Side-chain swaps in a minibinder against a HypC family chaperone

A loop tyrosine, able to offer both an aromatic face and a hydrogen bond, marked the site on the target, a bacterial hydrogenase formation chaperone of the HypC/HybG/HupF family.

Target sequence: MCLGVPGKIVDIYEKSSLRMGKVDFSGVTREACLEYVPDAQIGDYTVIHVGFAISLLSEEEAMASLETLREIVDLEDELGLNDPISGQTSTNQSTS

Starting design, a helical minibinder of 64 residues: SAAMMEARRRVRAHNPLRRMARRKYGPAYAREARRRFKRYLREEYGPEAAEELEELMEELEEAQ

Backbone model:
């Protein structure tokens, strides 16, 4: 499950009177409860947490979020986790 | 069990979402969404498990 990664709502239906959606993450679909994003429509992007759609994003917002997440992951890889010491610009110092 | 651990995680996530929905869409919508979620719990996990999950739900709501 890609927590924090937007997916596209491709289907909406009811399950036990609960509004549910199928959300596509680059070919992998997951089911999510849409009760707490009642304005959701097919084509909207959402983020899923523990089986709930928790926010709605436009396509533009979703693409921007994906670019930001990719940059954060790339930065964490360069820094070897989340520590910003050695390897940064001249103002940062290791261990001192 | 794994099924009940997942169900408890869903219940814990439900409460902050219910509060958000109450602020955004009003108390009537939030009340109906809560009722539908309780019905979902009964049908998905069975009536005995749902009773336990509903007690957890109420405890979290009262803890503010």
């Amino acid at each position: 499950m890609c927590l924090g990664v937007p997916g596209k709502i491709v289907d909406i239906y009811e399950k036990s009177s609960l509004r549910m959606g199928k959300v596509d993450f680059s070919g992998v679909t997951r089911e999510a409860c849409l009760e707490y994003v009642p304005d959701a429509q097919i084509g909207d992007y959402t983020v899923i947490h523990v089986g709930f759609a928790i926010s709605l994003l436009s396509e533009e917002e979703a693409m921007a979020s994906l670019e930001t997440l990719r940059e954060i992951v790339d930065l964490e890889d360069e820094l070897g986790l989340n520590d910003p010491i050695s390897g940064q610009t001249s103002t940062n110092q290791s261990t001192s | 069990s794994a099924a009940m651990m997942e169900a408890r995680r869903r219940v814990r996530a439900h409460n902050p979402l219910r509060r958000m929905a109450r602020r955004k869409y009003g108390p009537a919508y939030a009340r109906e969404a809560r009722r539908r979620f309780k019905r979902y719990l009964r049908e998905e996990y069975g009536p005995e498990a749902a009773e336990e999950l509903e007690e957890l739900m109420e405890e979290l709501e009262e803890a503010q």

That tyrosine was the target's Y36. The binder's first helix lay against it and the nonpolar V50, F52 and I54, while the second reached the target's S16, S17, L18 and E35. All structures and binding effects described here came from computer prediction, not from laboratory measurement. Each trial applied one or more swaps to the running best, initially the starting design.

1. The swap L17K put a lysine in the first helix, where leucine had rested against the target's Y36, F52 and I54. Versus the running best, the variant was predicted to be the weaker binder, and it was dropped. The model could not place it reliably on the target. A charged amine probably fitted poorly among these ring and hydrocarbon side chains, where it would lose water without gaining an opposite charge.

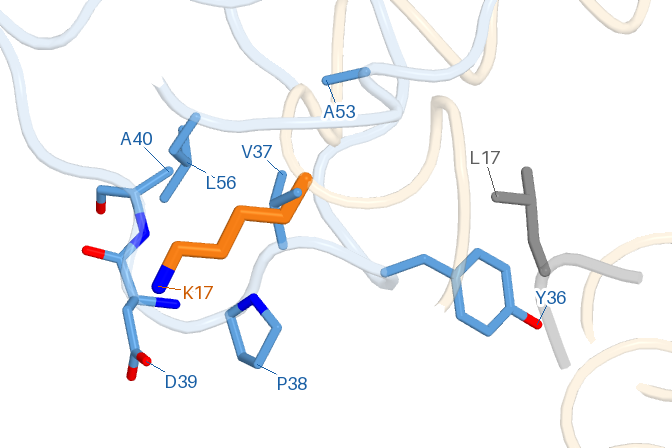
L17K laid onto the earlier design's pose, with the old side chain gray, the new one orange and target residues, including Y36, V37 and P38, blue. Each close-up shows one of several predicted models, with close polar atoms joined by dashes; the text goes by what most predictions agree on, which may be fewer bonds.

2. Y25W enlarged a first-helix ring that had leaned on the target's P38. Where this swap was made, predicted affinity was essentially preserved, and the running best kept Y25. The tryptophan reached the target's Y36 as well as P38, and the binder's R36 picked up the target's L18. The additional contact brought no evident advantage.

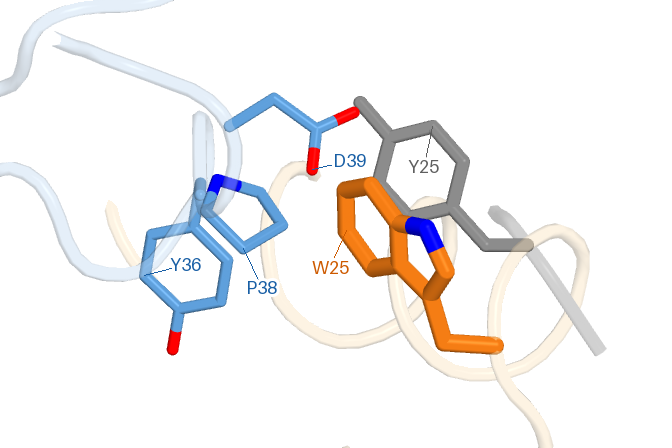
Y25W beside the target's Y36, P38 and D39.

3. E6W, Y25V and Y29H came together. The binder's E6 had grazed the target's V50, both tyrosines had touched its P38, and Y29 had hydrogen-bonded to the backbone of its E35. With these swaps, the model indicated, binding would probably be compromised, so none was kept. No dependable complex emerged. Shrinking both tyrosines may have loosened the hold around P38, though no swap was tested alone.

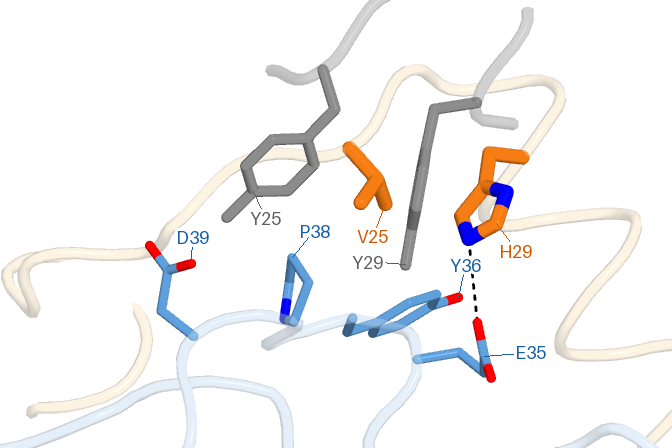
Y25V and Y29H near the target's E35, Y36 and P38.

4. A33L and E43Y altered the second helix, where A33 had sat against the target's Y36 and E43 had hydrogen-bonded to its S16. Our model suggested that the pair hindered recognition of the target, and it was set aside. The variant's placement was uncertain. Leucine might have crowded Y36, or tyrosine might have given up the bond to S16.

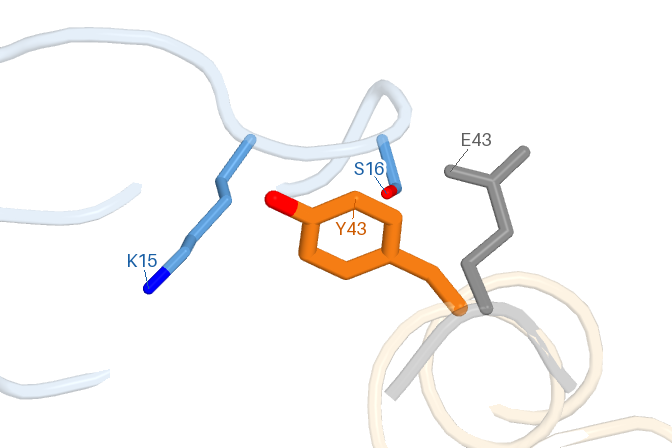
E43Y overlaid on the earlier design's pose, by the target's K15 and S16.

5. R9E reversed the charge of a first-helix residue that had only brushed the target's V50. Versus the running best, the variant was predicted to be about as good a binder, and R9 stayed. Glutamate made the same glancing contact, which suggested that charge mattered little at this edge of the interface.

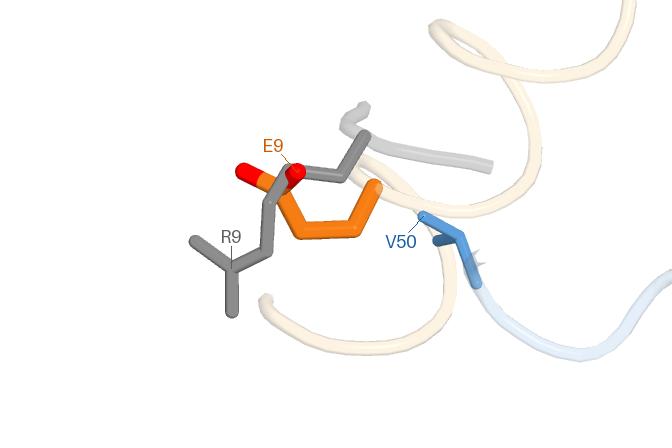
R9E next to the target's V50.

6. R39E made the same reversal in the second helix, where arginine had skimmed the target's S16 and S17. With glutamate there, computed affinity held roughly level, leaving the running best unchanged. Only a faint contact with S17 remained. In this design the arginine probably had little to lose.

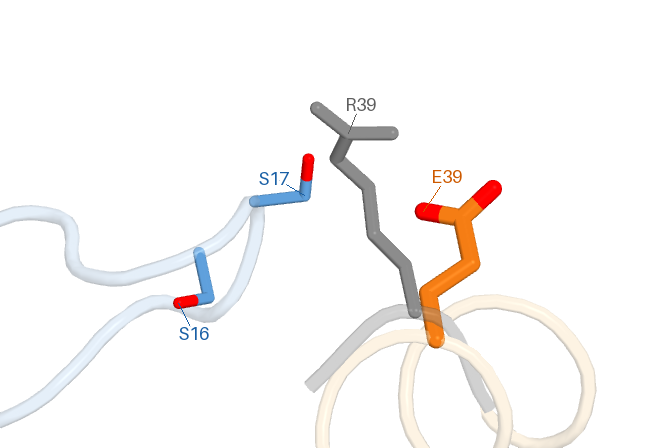
R39E alongside the target's S16 and S17.

7. M20Q and R36K were paired. The binder's M20 had lightly touched the target's Y36, while the binder's R36 had lain against the target's S17 and formed a salt bridge with E35. With both swaps, binding was expected to improve, and the variant became the running best. Q20 had no lasting target contact, whereas K36 kept the arginine's partners and added the target's L18. Lysine's slimmer chain may have fitted better while supplying the same charge, but trading methionine for a polar residue could also have helped.

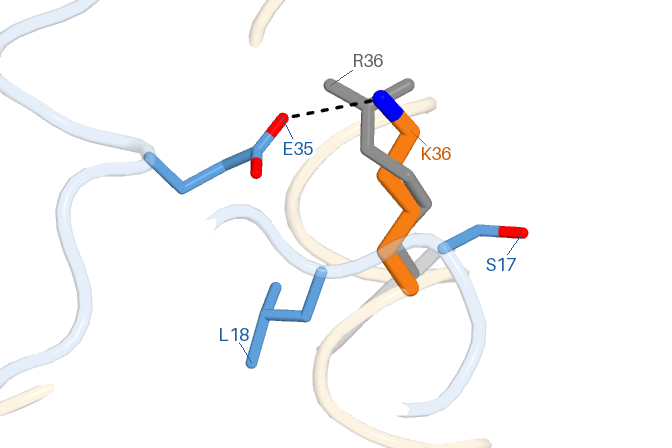
R36K with the target's S17, L18 and E35.

8. R9K, Y40N and E44K were applied together. R9 had been at the fringe of the target's V50, Y40 had nestled against the target's K15, L18 and M20, and E44 had formed a salt bridge with K15. Our model suggested that the set severely hindered recognition, and it was discarded. No trustworthy bound arrangement was found. Losing the broad tyrosine ring and facing K15 with another positive charge were both plausible causes.

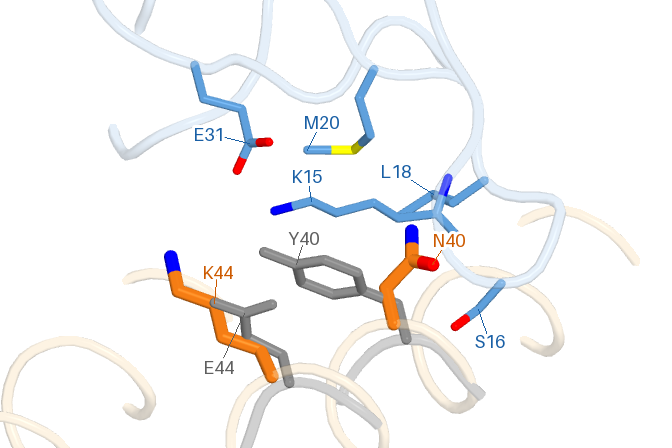
Y40N and E44K superimposed on the earlier design's pose, near the target's K15, L18 and M20.

9. A33E and E44D changed the binder's alanine beside the target's Y36 and its glutamate paired with the target's K15. Versus the running best, this was predicted to be a much weaker binder, and it went no further. Its contacts could not be assigned with confidence. Together with trial 4, the result hinted that position 33 had little room, although the shorter aspartate might also have fallen short of K15.

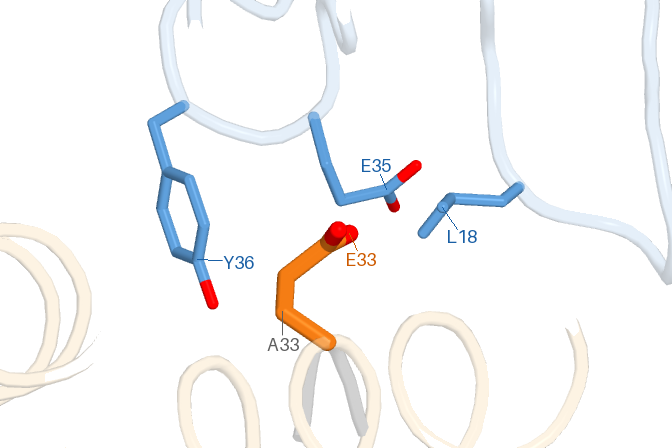
A33E laid onto the earlier design's pose, among the target's L18, E35 and Y36.

10. R10N and H14F both fell in the first helix. R10 had covered the target's V50 and F52, and H14 had touched its Y36 and F52 while hydrogen-bonding to Y36. Where both swaps were made, modelled affinity fell steeply, and neither was retained. The model settled on no clear binding position. Phenylalanine could not supply histidine's hydrogen bond, and asparagine lacked arginine's long hydrocarbon stem, so either might have been responsible.

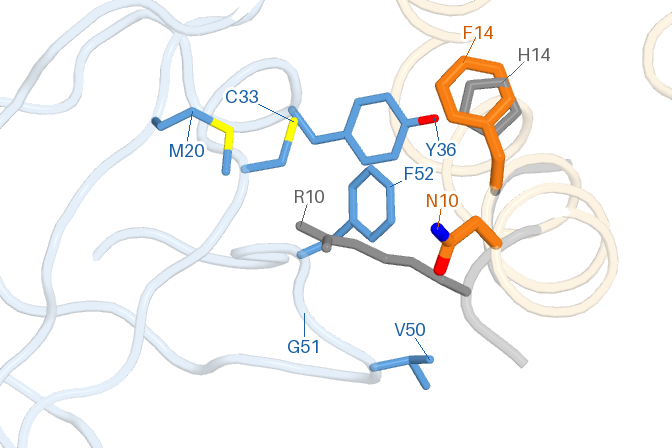
H14F and R10N facing the target's Y36, V50 and F52.

11. R9H, A13V and L17D ran along the first helix. R9 had grazed the target's V50, A13 had fitted against V50 and F52, and L17 had met Y36, F52 and I54. With these swaps, predicted binding was badly compromised, and the running best stood. There was no reliable complex to inspect. As in trial 1, a charge at position 17 was a likely culprit, though valine could also have crowded position 13.

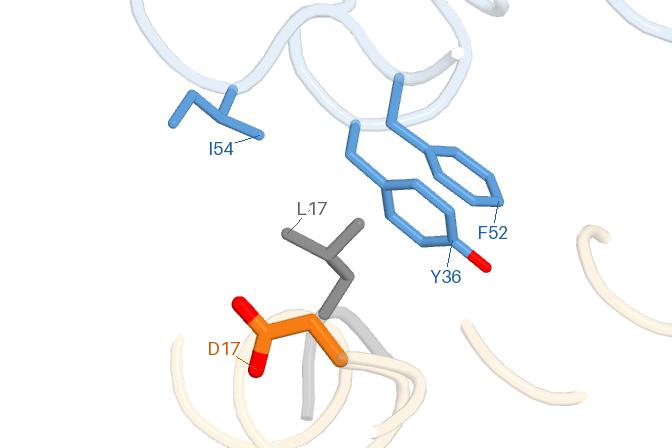
L17D overlaid on the earlier design's pose, with the target's Y36, F52 and I54.

12. L17I exchanged the leucine touching the target's Y36, F52 and I54 for its isomer. Our model suggested that this hindered recognition, so leucine remained. Isoleucine reached the same residues, and the contacts alone did not explain the loss. Its branch closer to the backbone may have suited the pocket or the helix less well, implying that shape mattered here along with nonpolar character.

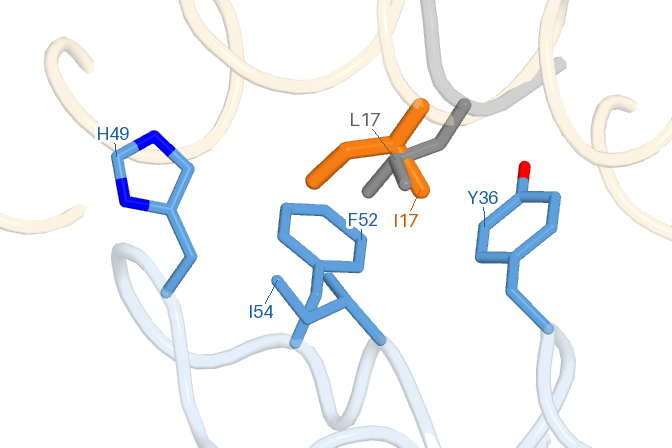
L17I amid the target's Y36, H49, F52 and I54.

13. R10L removed the charge from a binder residue lying across the target's V50 and F52. Versus the running best, the variant was computed to bind about equally well and was not adopted. Leucine kept both contacts, suggesting that the arginine had served mainly through its hydrocarbon stem.

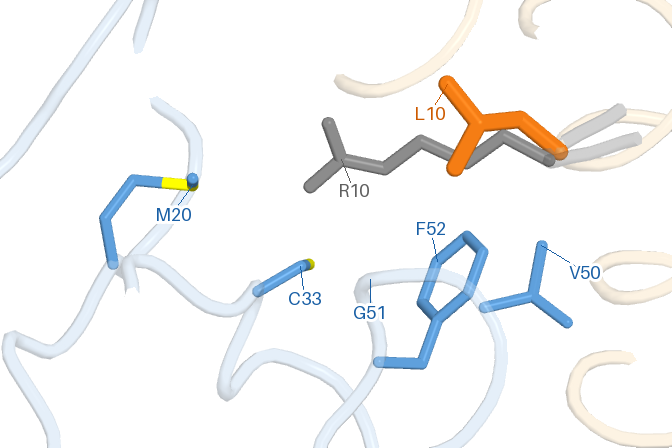
R10L by the target's V50, G51 and F52.

14. R18Y replaced a first-helix arginine that had made only marginal contact with the target's Y36. Where this swap was made, predicted affinity climbed sharply, and the variant became the running best. The new tyrosine also only brushed Y36, so the contacts did not account for the gain. One possibility was that removing a charge from an arginine-rich stretch steadied the binder's own fold.

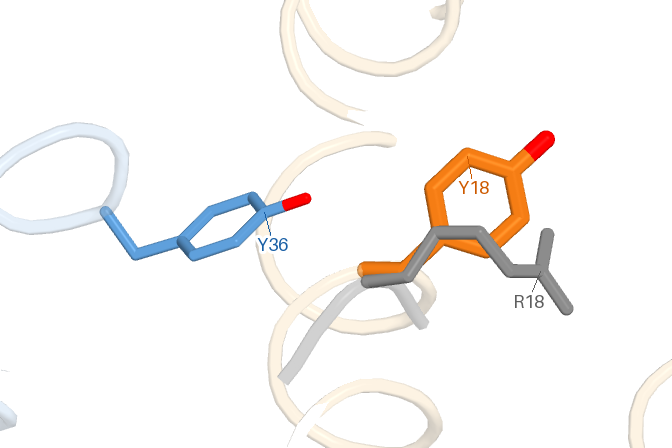
R18Y and the target's Y36.

15. A13M, Y29R and K36R were combined. A13 had abutted the target's V50 and F52, Y29 had engaged its P38 and the E35 backbone, and K36 had touched its S17 and L18 while pairing with E35. With all these in place, the model indicated, binding would probably be heavily compromised, and they were rejected. The bound position was unresolved. Bulk at position 13, loss of the ring at 29 and reversal of the earlier lysine swap could each have contributed.

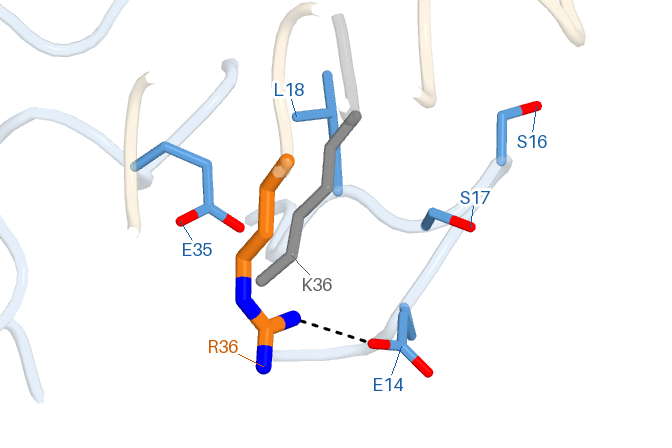
K36R near the target's S17, L18 and E35.

16. R34V and R39W replaced second-helix arginines. R34 had skimmed the target's Y36, and R39 by now rested on its S16 and hydrogen-bonded to S17. Our model suggested that the pair greatly hindered recognition, so both arginines stayed. V34 remained marginal, while W39 touched S16 without the bond to S17. That loss may have mattered, but R39E had been tolerated in an earlier design lacking the bond, and tryptophan's bulk or the valine could equally have been to blame.

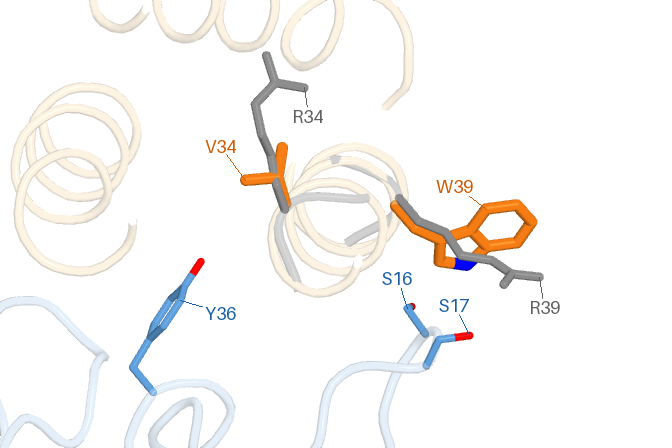
R39W and R34V with the target's S16, S17 and Y36.

17. R10M was joined by the reversions Y18R and K36R. R10 had contacted the target's V50, Y18 had grazed its Y36, and K36 had met its S17, L18 and E35. Versus the running best, the variant was predicted to be the weaker binder and was left behind. M10 touched F52 instead, R18 stayed peripheral, and R36 kept S17 and the salt bridge but lost L18. The binder's Y40 also took over from R39 in leaning on the target's S16. Undoing R18Y, which had helped on its own, probably explained some of the decline.

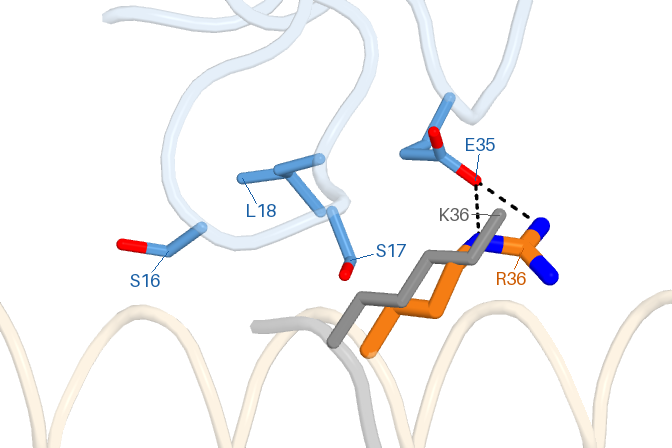
K36R beside the target's S16, S17, L18 and E35.

18. R10M was combined with E43D and E51A. R10 had lain on the target's V50, E43 had hydrogen-bonded to its S16, and E51, in the third helix, had made no consistent target contact. With these swaps, binding was expected to improve, and the variant became the running best. M10 settled against the target's G51 and F52, D43 kept the bond to S16, and A51 stayed clear of the target. Flexible, nonpolar methionine may have suited the F52 ring, but its share could not be separated from the others.

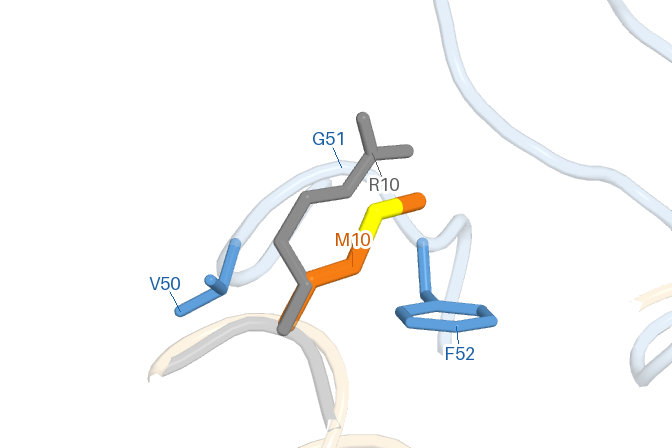
R10M against the target's V50, G51 and F52.

The best design overall came from trial 18 and carried R10M, R18Y, M20Q, R36K, E43D and E51A. It was predicted to bind far better than the starting design, with a confidently modelled interface.

Final sequence: SAAMMEARRMVRAHNPLYRQARRKYGPAYAREARRKFKRYLRDEYGPEAAAELEELMEELEEAQ

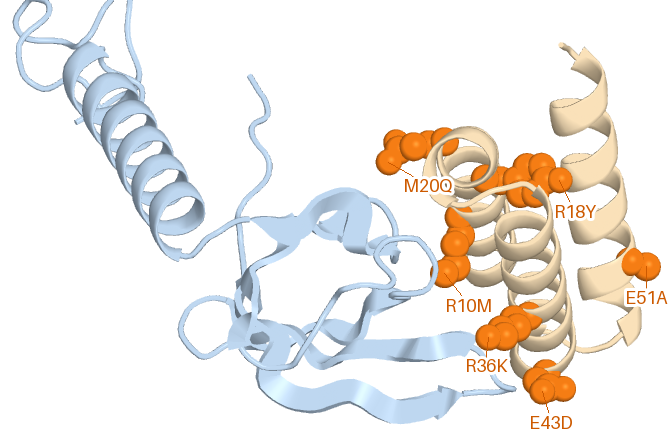
The whole final complex, with the target pale blue, the binder pale orange and side chains that differ from the start as orange spheres.

The predictions favored a binder that fitted closely around the target's Y36 and F52. That meant leucine at binder position 17, a hydrogen-bonding histidine at 14, phenylalanine at 37 and small alanines at 13, 21 and 33, although 21 and 37 were never varied. Position 10 accepted arginine, leucine or methionine, all with hydrocarbon to offer. Aromatic rings at 25 and 29 covered the target's P38, and tyrosine at 18 was strongly preferred to arginine despite scant contact.

On the polar side, the favored binder set K36 opposite the target's E35 and E44 opposite its K15. The binder's R39 and an acidic residue at 43 hydrogen-bonded to the target's serine loop, with Y40 over the target's L18. The clearest things to avoid were a charge or an isoleucine at position 17. Evidence from combined swaps also argued, less directly, against enlarging 13 or 33, replacing H14, giving up the large rings at 25, 29 or 40, altering E44, and pairing valine at 34 with tryptophan at 39.